# Shaping a nanobody against a HicB family protein

The target, a HicB family protein from Bacteroidota: MKFTAIIEQGESGWFVGQIEEVPAAISQGETIDELKSNLLDALRLILDTNKEITEKEYFGKDVIIEELELT

The starting binder, a 124-residue nanobody: QVQLVESGGGMVQPGGSLRLSCAASGFTFSSYIMAWVRRAPGKGPEWVSTIMTDPRYTYYADSVKGRFTISRDNAKNTLYLQMNSLKPEDTALYYCARDDNGRAALSYEAYGYWGQGTQVTVSS

In silico complex, binder last:
Amino acid sequence: MKFTAIIEQGESGWFVGQIEEVPAAISQGETIDELKSNLLDALRLILDTNKEITEKEYFGKDVIIEELELT
Amino acid sequence: QVQLVESGGGMVQPGGSLRLSCAASGFTFSSYIMAWVRRAPGKGPEWVSTIMTDPRYTYYADSVKGRFTISRDNAKNTLYLQMNSLKPEDTALYYCARDDNGRAALSYEAYGYWGQGTQVTVSS
Repeated sequence: MKFTAIIEQGESGWFVGQIEEVPAAISQGETIDELKSNLLDALRLILDTNKEITEKEYFGKDVIIEELELT
Repeated sequence: QVQLVESGGGMVQPGGSLRLSCAASGFTFSSYIMAWVRRAPGKGPEWVSTIMTDPRYTYYADSVKGRFTISRDNAKNTLYLQMNSLKPEDTALYYCARDDNGRAALSYEAYGYWGQGTQVTVSS
């Protein structure tokens, strides 16, 4: 699965970007490559955070866990 | 030593305004993405607003859009939050937060350093 970065360049020459599919993933970088790496790090943080919050809601409950793969 | 000190909280009636300040020290303020996070009584942290190192790029939670304005003065090492049209549901302890490693996710877990907070109470 691929994501789309929407990128702007500020007055200082730095780049500011956001993942279109996941708007909470926002970052900056001195180069486009640095920005893309930082956006992927932001995405991983969001996914890990959402997983932790959801797991906490089910702590102590008897549940079935299954994996899904999006192709 | 990274230090963030919030001020400007207080008691206001619904519809009122407050301006929060955060004095930053111990790091190069202008190089860091900064945020406001709030914690209502009995609830977990909620991200409120983020400002990039370029102050023109700002982001807001839906619950505060159009009412709150984040800003920064890099020369004074100070972060601000102008809060207008305040509602009882805005009652919370408001924290100034610094983003770790430039990840800037619009999530409170992106932030490694926090102040002690300033209390905002909105009640009739």

The site on the target includes strand residues such as Trp14, Val16, Ile26 and Gln28, loop residues such as Glu11 and Ala24, and a helical stretch from Asn38 to Glu52. The nanobody faces it with its three binding loops, CDR1, CDR2 and CDR3.

All structures and outcomes here come from computation, not experiment. Each candidate is built on and compared with the best design so far, called the template. Numbering is sequential along each chain, without an antibody scheme, and residues belong to the binder unless marked as the target's.

## 1. Thr53→Asn + Glu109→Lys

Modeling suggests that, with Thr53→Asn + Glu109→Lys, the binder gains affinity. In CDR2, Thr53 touches and hydrogen-bonds to target Gln28; Asn53 holds that residue through a backbone hydrogen bond and also reaches target Trp14. In CDR3, Glu109 has no lasting partner, whereas positively charged Lys109 forms a salt bridge with target Glu52.

Ser31, Asp54 and Ala104 also gain hydrogen bonds to the target. Either substitution could be responsible, and both enter the template.

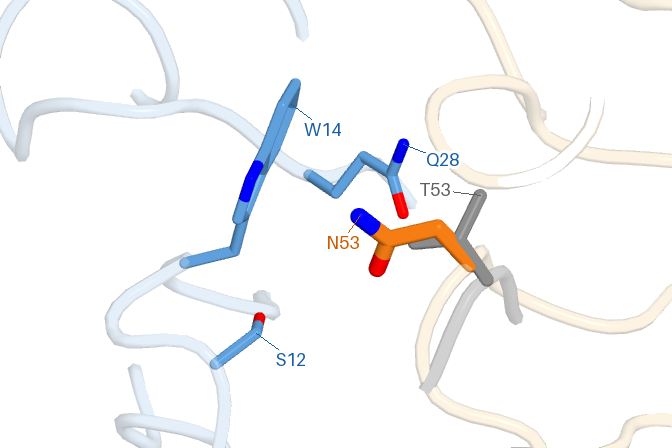
Thr53→Asn beside target Trp14 and Gln28, with the old side chain gray, the new one orange and target residues blue. In every panel, a dashed line is a polar contact in that particular model; some don't hold up in repeat predictions, and the text doesn't count them.

## 2. Tyr57→Phe

Tyr57→Phe modifies CDR2, and predicted affinity holds about steady. Both rings rest against target Glu8 and Val16, which suggests that tyrosine's hydroxyl adds little here. The template keeps Tyr57.

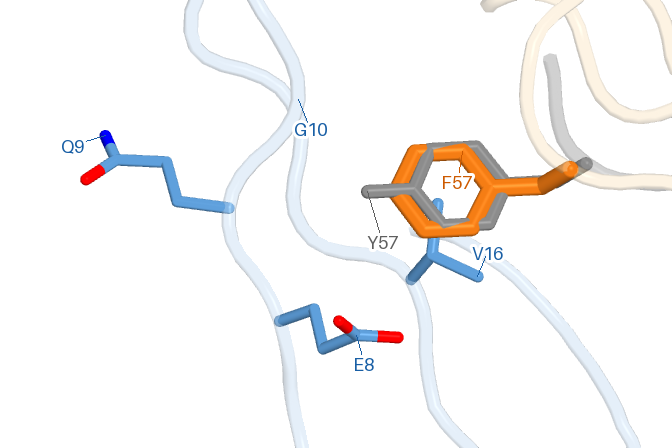
Tyr57→Phe beside target Glu8 and Val16.

## 3. Arg103→Lys

Binding-wise, the Arg103→Lys variant is predicted to be improved. Arg103, in CDR3, lies against Asp41 and Leu45 on the target's helix. Lysine keeps the positive charge in a smaller group and only grazes them, while Ala104 loses its backbone hydrogen bond to target Ile26. These losses do not explain the gain, but Lys103 joins the template.

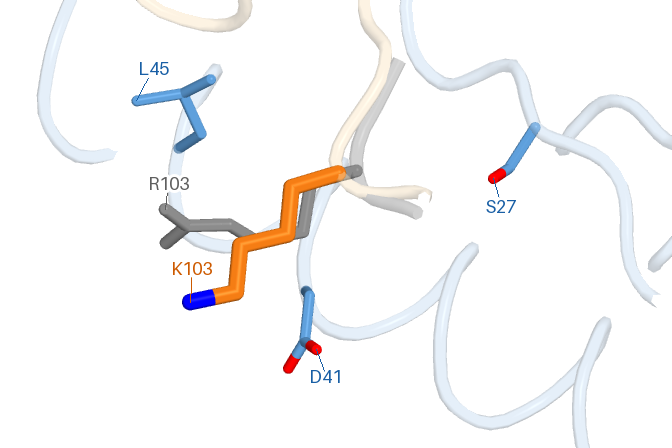
Arg103→Lys beside target Ser27, Asp41 and Leu45.

## 4. Arg56→Met + Ala104→Leu

Modeling suggests that, with Arg56→Met + Ala104→Leu, the binder loses much of its affinity. Arg56 in CDR2 leans on acidic target Glu11, which neutral methionine hardly reaches. In CDR3, Leu104 keeps alanine's contact with target Ile26 and extends to target Ser27, which Ile33 no longer touches. Lost charge pairing or crowding by leucine could be the cause. Neither substitution is kept.

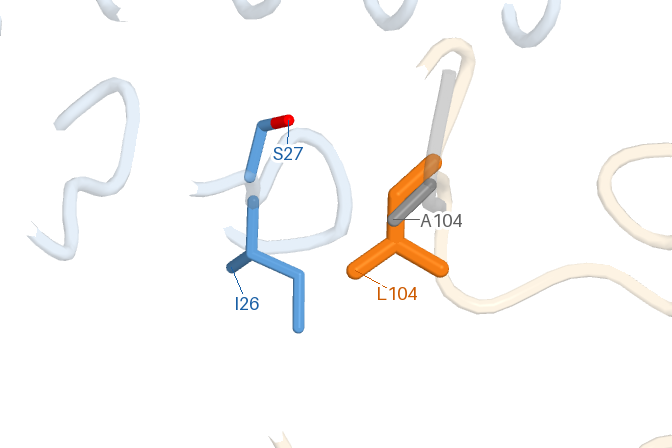
Ala104→Leu beside target Ile26 and Ser27.

## 5. Tyr59→Asp

The binder is modified through Tyr59→Asp, and its computed affinity falls. This CDR2 tyrosine covers target Ile26, while aspartate scarcely meets it. A short, charged side chain is probably a poor partner for that hydrophobic strand residue, and Tyr59 stays.

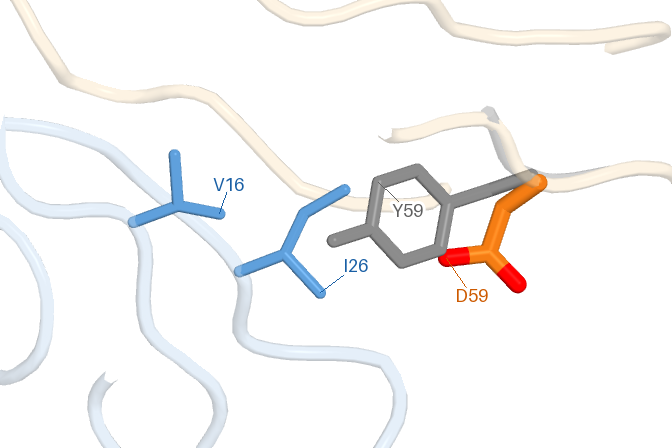
Tyr59→Asp beside target Val16 and Ile26.

## 6. Gly102→Ala

In predicted binding, the Gly102→Ala variant is impaired. This CDR3 position makes a backbone hydrogen bond to target Ser27 either way, though Ser31 loses touch with target Trp14. The local contacts offer no explanation; perhaps the loop benefits from glycine's flexibility. The template keeps glycine.

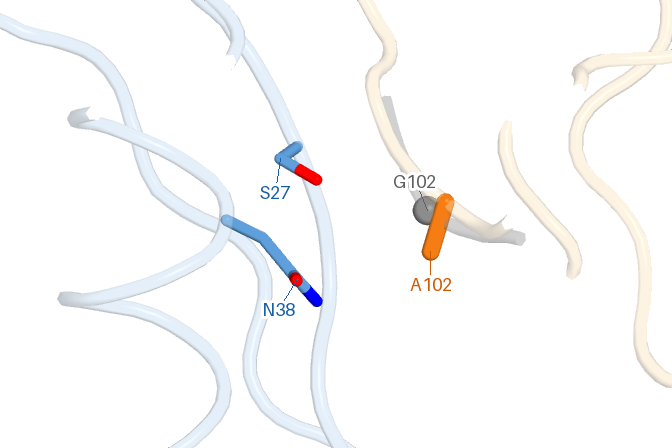
Gly102→Ala beside target Ser27 and Asn38.

## 7. Leu106→His

Modeling suggests that, upon Leu106→His, the binder loses a great deal of affinity. Leu106 in CDR3 nestles against target Ala24 and Ile26 and pairs backbone to backbone with the former. Histidine still touches target Ala24 but gives up the rest.

New hydrogen bonds from Ala104 to target Ile26 and from Ser107 to target Thr49 do not compensate. This nonpolar patch seems to suit leucine better than a polar ring, and Leu106 remains.

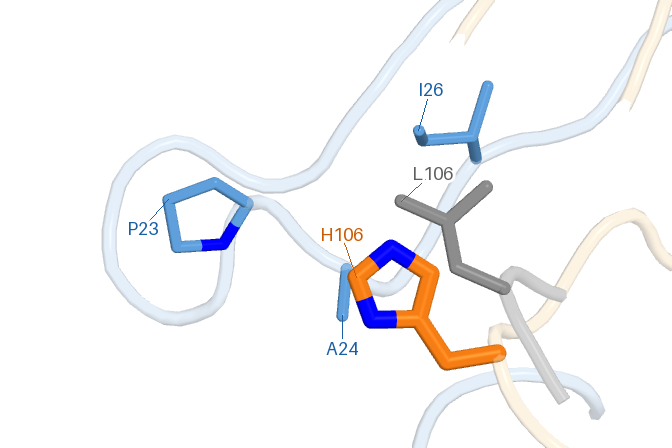
Leu106→His beside target Pro23, Ala24 and Ile26.

## 8. Ser31→Asp + Asn53→Glu

Ser31→Asp + Asn53→Glu alters CDR1 and CDR2, and predicted affinity falls sharply. Ser31 and Asn53 each touch target Trp14 and make a backbone hydrogen bond to target Gln28. Asp31 has no stable contact, and Glu53 manages only a hydrogen bond to that glutamine.

Asp54 also loses its bond to target Glu11. Added negative charge may be unwelcome near this already acidic spot. The template is unchanged.

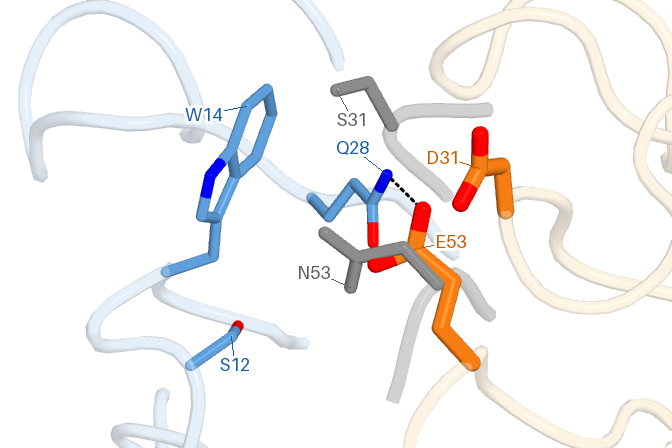
Ser31→Asp + Asn53→Glu beside target Trp14 and Gln28.

## 9. Asn53→Phe + Ser107→Gln

As for binding, the Asn53→Phe + Ser107→Gln variant is predicted to be severely impaired. Phe53 reproduces asparagine's contacts with target Trp14 and Gln28. In CDR3, Gln107 settles against target Thr49, which serine only brushes.

The losses lie elsewhere: Ser31 leaves target Trp14, and Ala104 leaves target Ile26. The larger side chains may disturb their neighbors, but the contacts hardly explain so large a drop. Both are discarded.

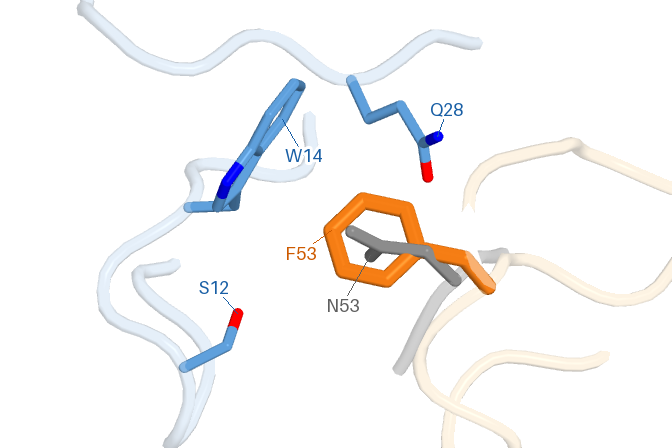
Asn53→Phe beside target Trp14 and Gln28.

## 10. Asp54→Lys

Modeling indicates that, with Asp54→Lys, the binder suffers a large loss of affinity. Lysine keeps this CDR2 position's hydrogen bond to the backbone of target Glu11 and also lies against that residue. However, Arg56 loses its own contact there, and Ser31 parts from target Trp14.

A positive charge beside a glutamate looks attractive, yet lysine may compete with or repel Arg56. Asp54 stays.

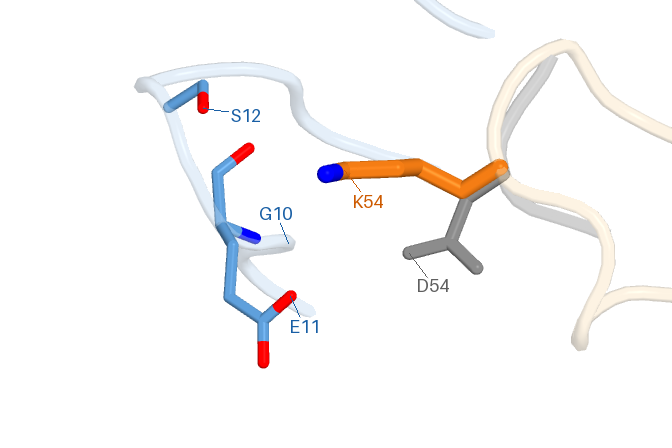
Asp54→Lys beside target Gly10, Glu11 and Ser12.

## 11. Asn53→Thr + Leu106→Ala

The binder is changed through Asn53→Thr + Leu106→Ala, and its modeled affinity drops steeply. Thr53 holds target Gln28 but not target Trp14, and Ser31 loses both. Ala106 still touches target Ala24, without leucine's backbone bond or its reach to target Ile26.

Both loops appear to lose useful contacts, and new salt bridges from Arg56 to target Glu11 and Lys103 to target Asp41 do not make up the difference. The template stands.

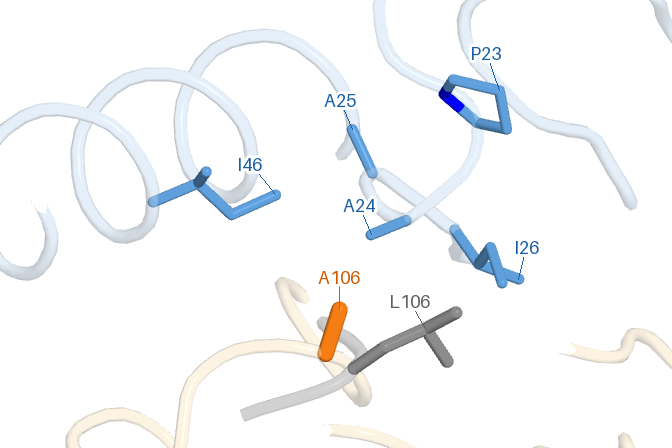
Leu106→Ala beside target Ala24, Ile26 and Ile46.

## 12. Tyr32→Asp + Tyr59→Ile

Binding-wise, the Tyr32→Asp + Tyr59→Ile variant is computed to be far weaker. Position 32 in CDR1 only skims target Gln28 before and after, and Ile59 meets target Ile26 as tyrosine does. Ala104 loses that same partner, while Tyr57 gains a hydrogen bond to target Glu8.

These modest changes leave the drop largely unexplained, though the rings might help support the loops. Both tyrosines stay.

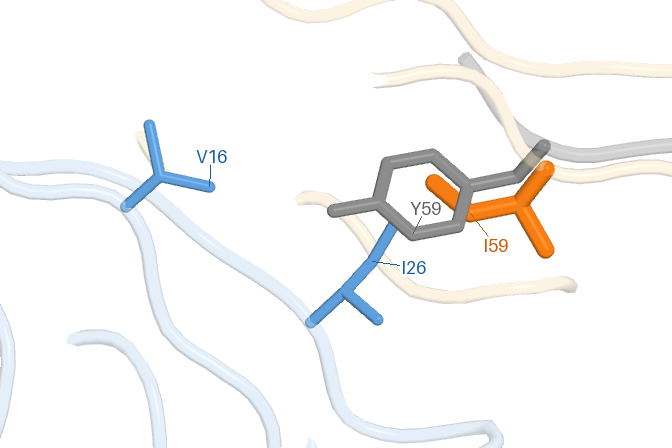
Tyr59→Ile beside target Val16 and Ile26.

## 13. Ser31→Thr + Asp54→Tyr

Modeling suggests that, upon Ser31→Thr + Asp54→Tyr, the binder loses affinity. Thr31 preserves serine's contacts. Tyr54 touches and hydrogen-bonds to target Glu11, replacing aspartate's bond to its backbone.

Meanwhile Asn53, Arg56 and Ala104 lose contact with target Trp14, Glu11 and Ile26, respectively, although CDR3 gains contacts on the target's helix. The bulky ring may displace its neighbors, but its effect is not isolated. Neither substitution is adopted.

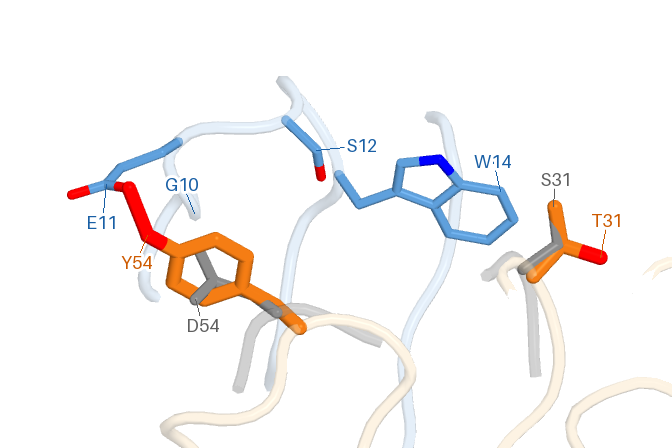
Ser31→Thr + Asp54→Tyr beside target Glu11 and Trp14.

## 14. Asn53→Tyr + Ala105→Met

Asn53→Tyr + Ala105→Met enlarges two side chains, and predicted affinity falls. Tyr53 keeps asparagine's partners, adds target Gly10 and Val16, and bonds to the backbone of target Trp14. In CDR3, Met105 adds target Leu45 to alanine's contact with target Ile46.

However, Asp54 now sits close to the like charge of target Glu11, and repulsion may outweigh the broader contact. The candidate is set aside.

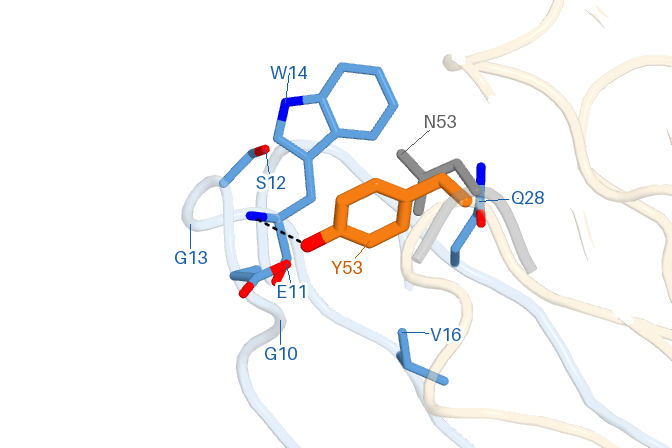
Asn53→Tyr beside target Gly10, Trp14, Val16 and Gln28.

## 15. Asn53→Thr + Ala110→Gly

In modeled binding, the Asn53→Thr + Ala110→Gly variant is greatly impaired. Thr53 again keeps target Gln28 and loses target Trp14, while Gly110 in CDR3 gives up alanine's faint contact with target Leu45.

The binder shifts on the target, bringing framework residues Pro45 and Trp47 into contact as Ser31 and Asp54 lose their hydrogen bonds. Both returns to threonine detach Ser31, hinting that Asn53 helps seat CDR1, though neither tests this alone. The template is retained.

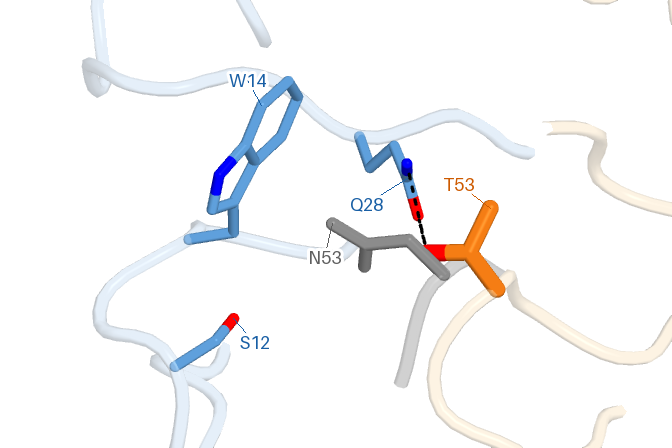
Asn53→Thr beside target Trp14 and Gln28.

## 16. Met52→Leu + Tyr57→Phe

Modeling indicates that, with Met52→Leu + Tyr57→Phe, the binder loses affinity. Met52 in CDR2 spans target Val16, Ile26 and Ser27, whereas leucine reaches only the valine. Phe57 keeps tyrosine's contacts.

Since Tyr57→Phe alone is about neutral on an earlier template, Met52→Leu is the likelier cause. A flexible, unbranched chain may lie across these strands more easily. Neither change is kept.

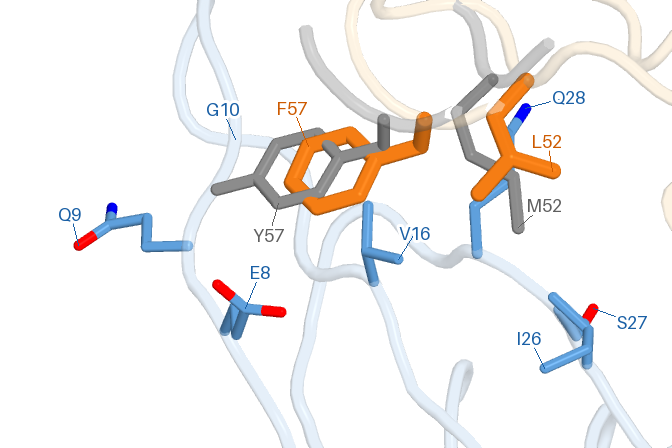
Met52→Leu + Tyr57→Phe beside target Glu8, Val16, Ile26 and Ser27.

## 17. Lys109→His

The binder is modified through Lys109→His, and its expected affinity stays roughly level. Lysine runs along target Leu45 and Thr49 and forms a salt bridge with target Glu52; histidine keeps only the threonine contact.

The bridge therefore seems dispensable. The first candidate's gain may owe more to Asn53, or to removing glutamate's negative charge. Lys109 stays.

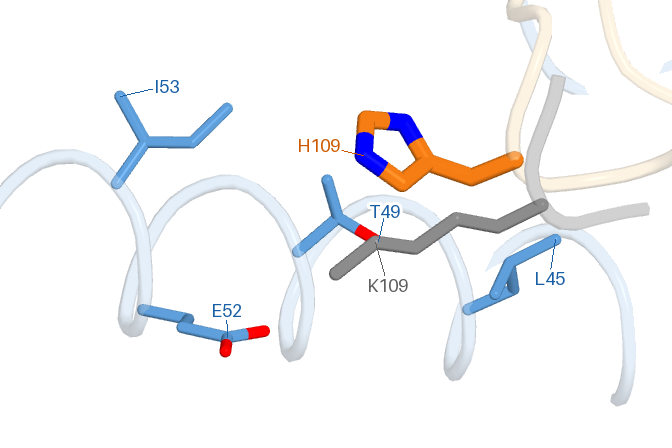
Lys109→His beside target Leu45, Thr49 and Glu52.

## 18. Tyr57→Leu + Ala104→Ser

As for binding, the Tyr57→Leu + Ala104→Ser variant is predicted to be much weaker. Leu57 retains target Val16 but loses target Glu8, and polar Ser104 abandons alanine's contact with target Ile26. Ser31 also lets go, while framework Trp47 comes into contact.

Losing either the flat ring or the small nonpolar contact could unsettle the fit. The template takes neither substitution.

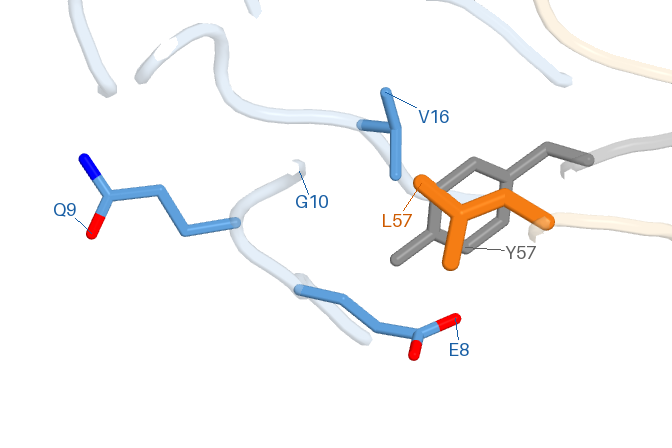
Tyr57→Leu beside target Glu8 and Val16.

## 19. Thr50→Phe + Tyr57→Asn

Modeling suggests that, upon Thr50→Phe + Tyr57→Asn, the binder loses much of its affinity. In CDR2, Phe50 meets target Ile26 as threonine does, but Asn57 loses target Glu8 and only grazes target Val16. Ser31 and Ile33 also shed contacts, despite a new salt bridge between Arg56 and target Glu11.

This fits a preference for a ring at position 57, although crowding by Phe50 could contribute. Both substitutions are dropped.

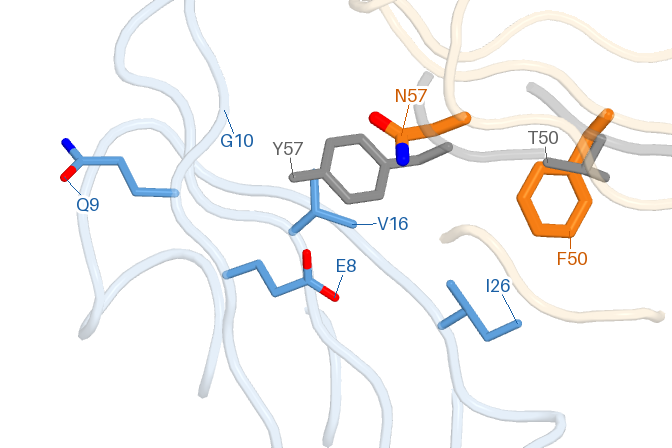
Thr50→Phe + Tyr57→Asn beside target Glu8, Val16 and Ile26.

## The final design

The best design carries Thr53→Asn + Arg103→Lys + Glu109→Lys. It is predicted to bind far better than the starting nanobody, with moderate confidence in the modeled interface.

Its sequence: QVQLVESGGGMVQPGGSLRLSCAASGFTFSSYIMAWVRRAPGKGPEWVSTIMNDPRYTYYADSVKGRFTISRDNAKNTLYLQMNSLKPEDTALYYCARDDNGKAALSYKAYGYWGQGTQVTVSS

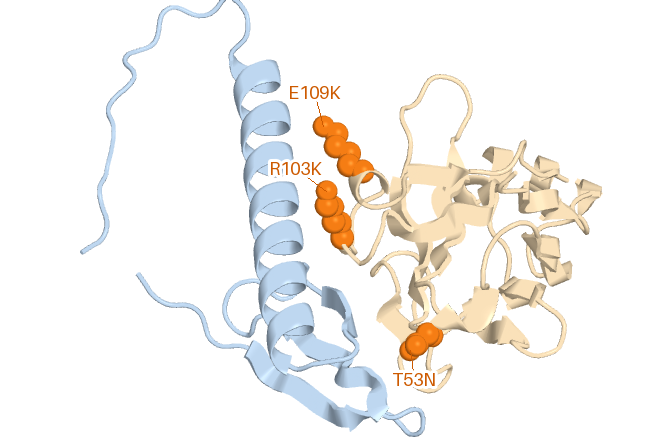
The final complex, with the target pale blue, the binder pale orange and side chains that differ from the start as orange spheres.

## What this target wants

The predictions favor nonpolar cover over target Val16, Ala24 and Ile26. That means flexible methionine at binder position 52, an aromatic ring at 57, tyrosine at 59, and leucine at 106, where the backbone also pairs with the target. Around target Glu11, Trp14 and Gln28, they favor compact polar residues: the binder's Ser31, Asn53 and Asp54. Ser31 loses touch with the tryptophan in many of the poorer candidates, although positions 31 and 53 change only alongside other substitutions.

In CDR3, the models prefer glycine to alanine at 102 and, for unclear reasons, lysine to arginine at 103. Position 109, facing the target's helix, accepts lysine or histidine.

The predictions argue against charged or polar replacements over the hydrophobic patch and against lysine at 54. Less certainly, they discourage extra acid or bulk near target Trp14. They favor preserving the fit across the target's strands over adding salt bridges or contacts around its edges.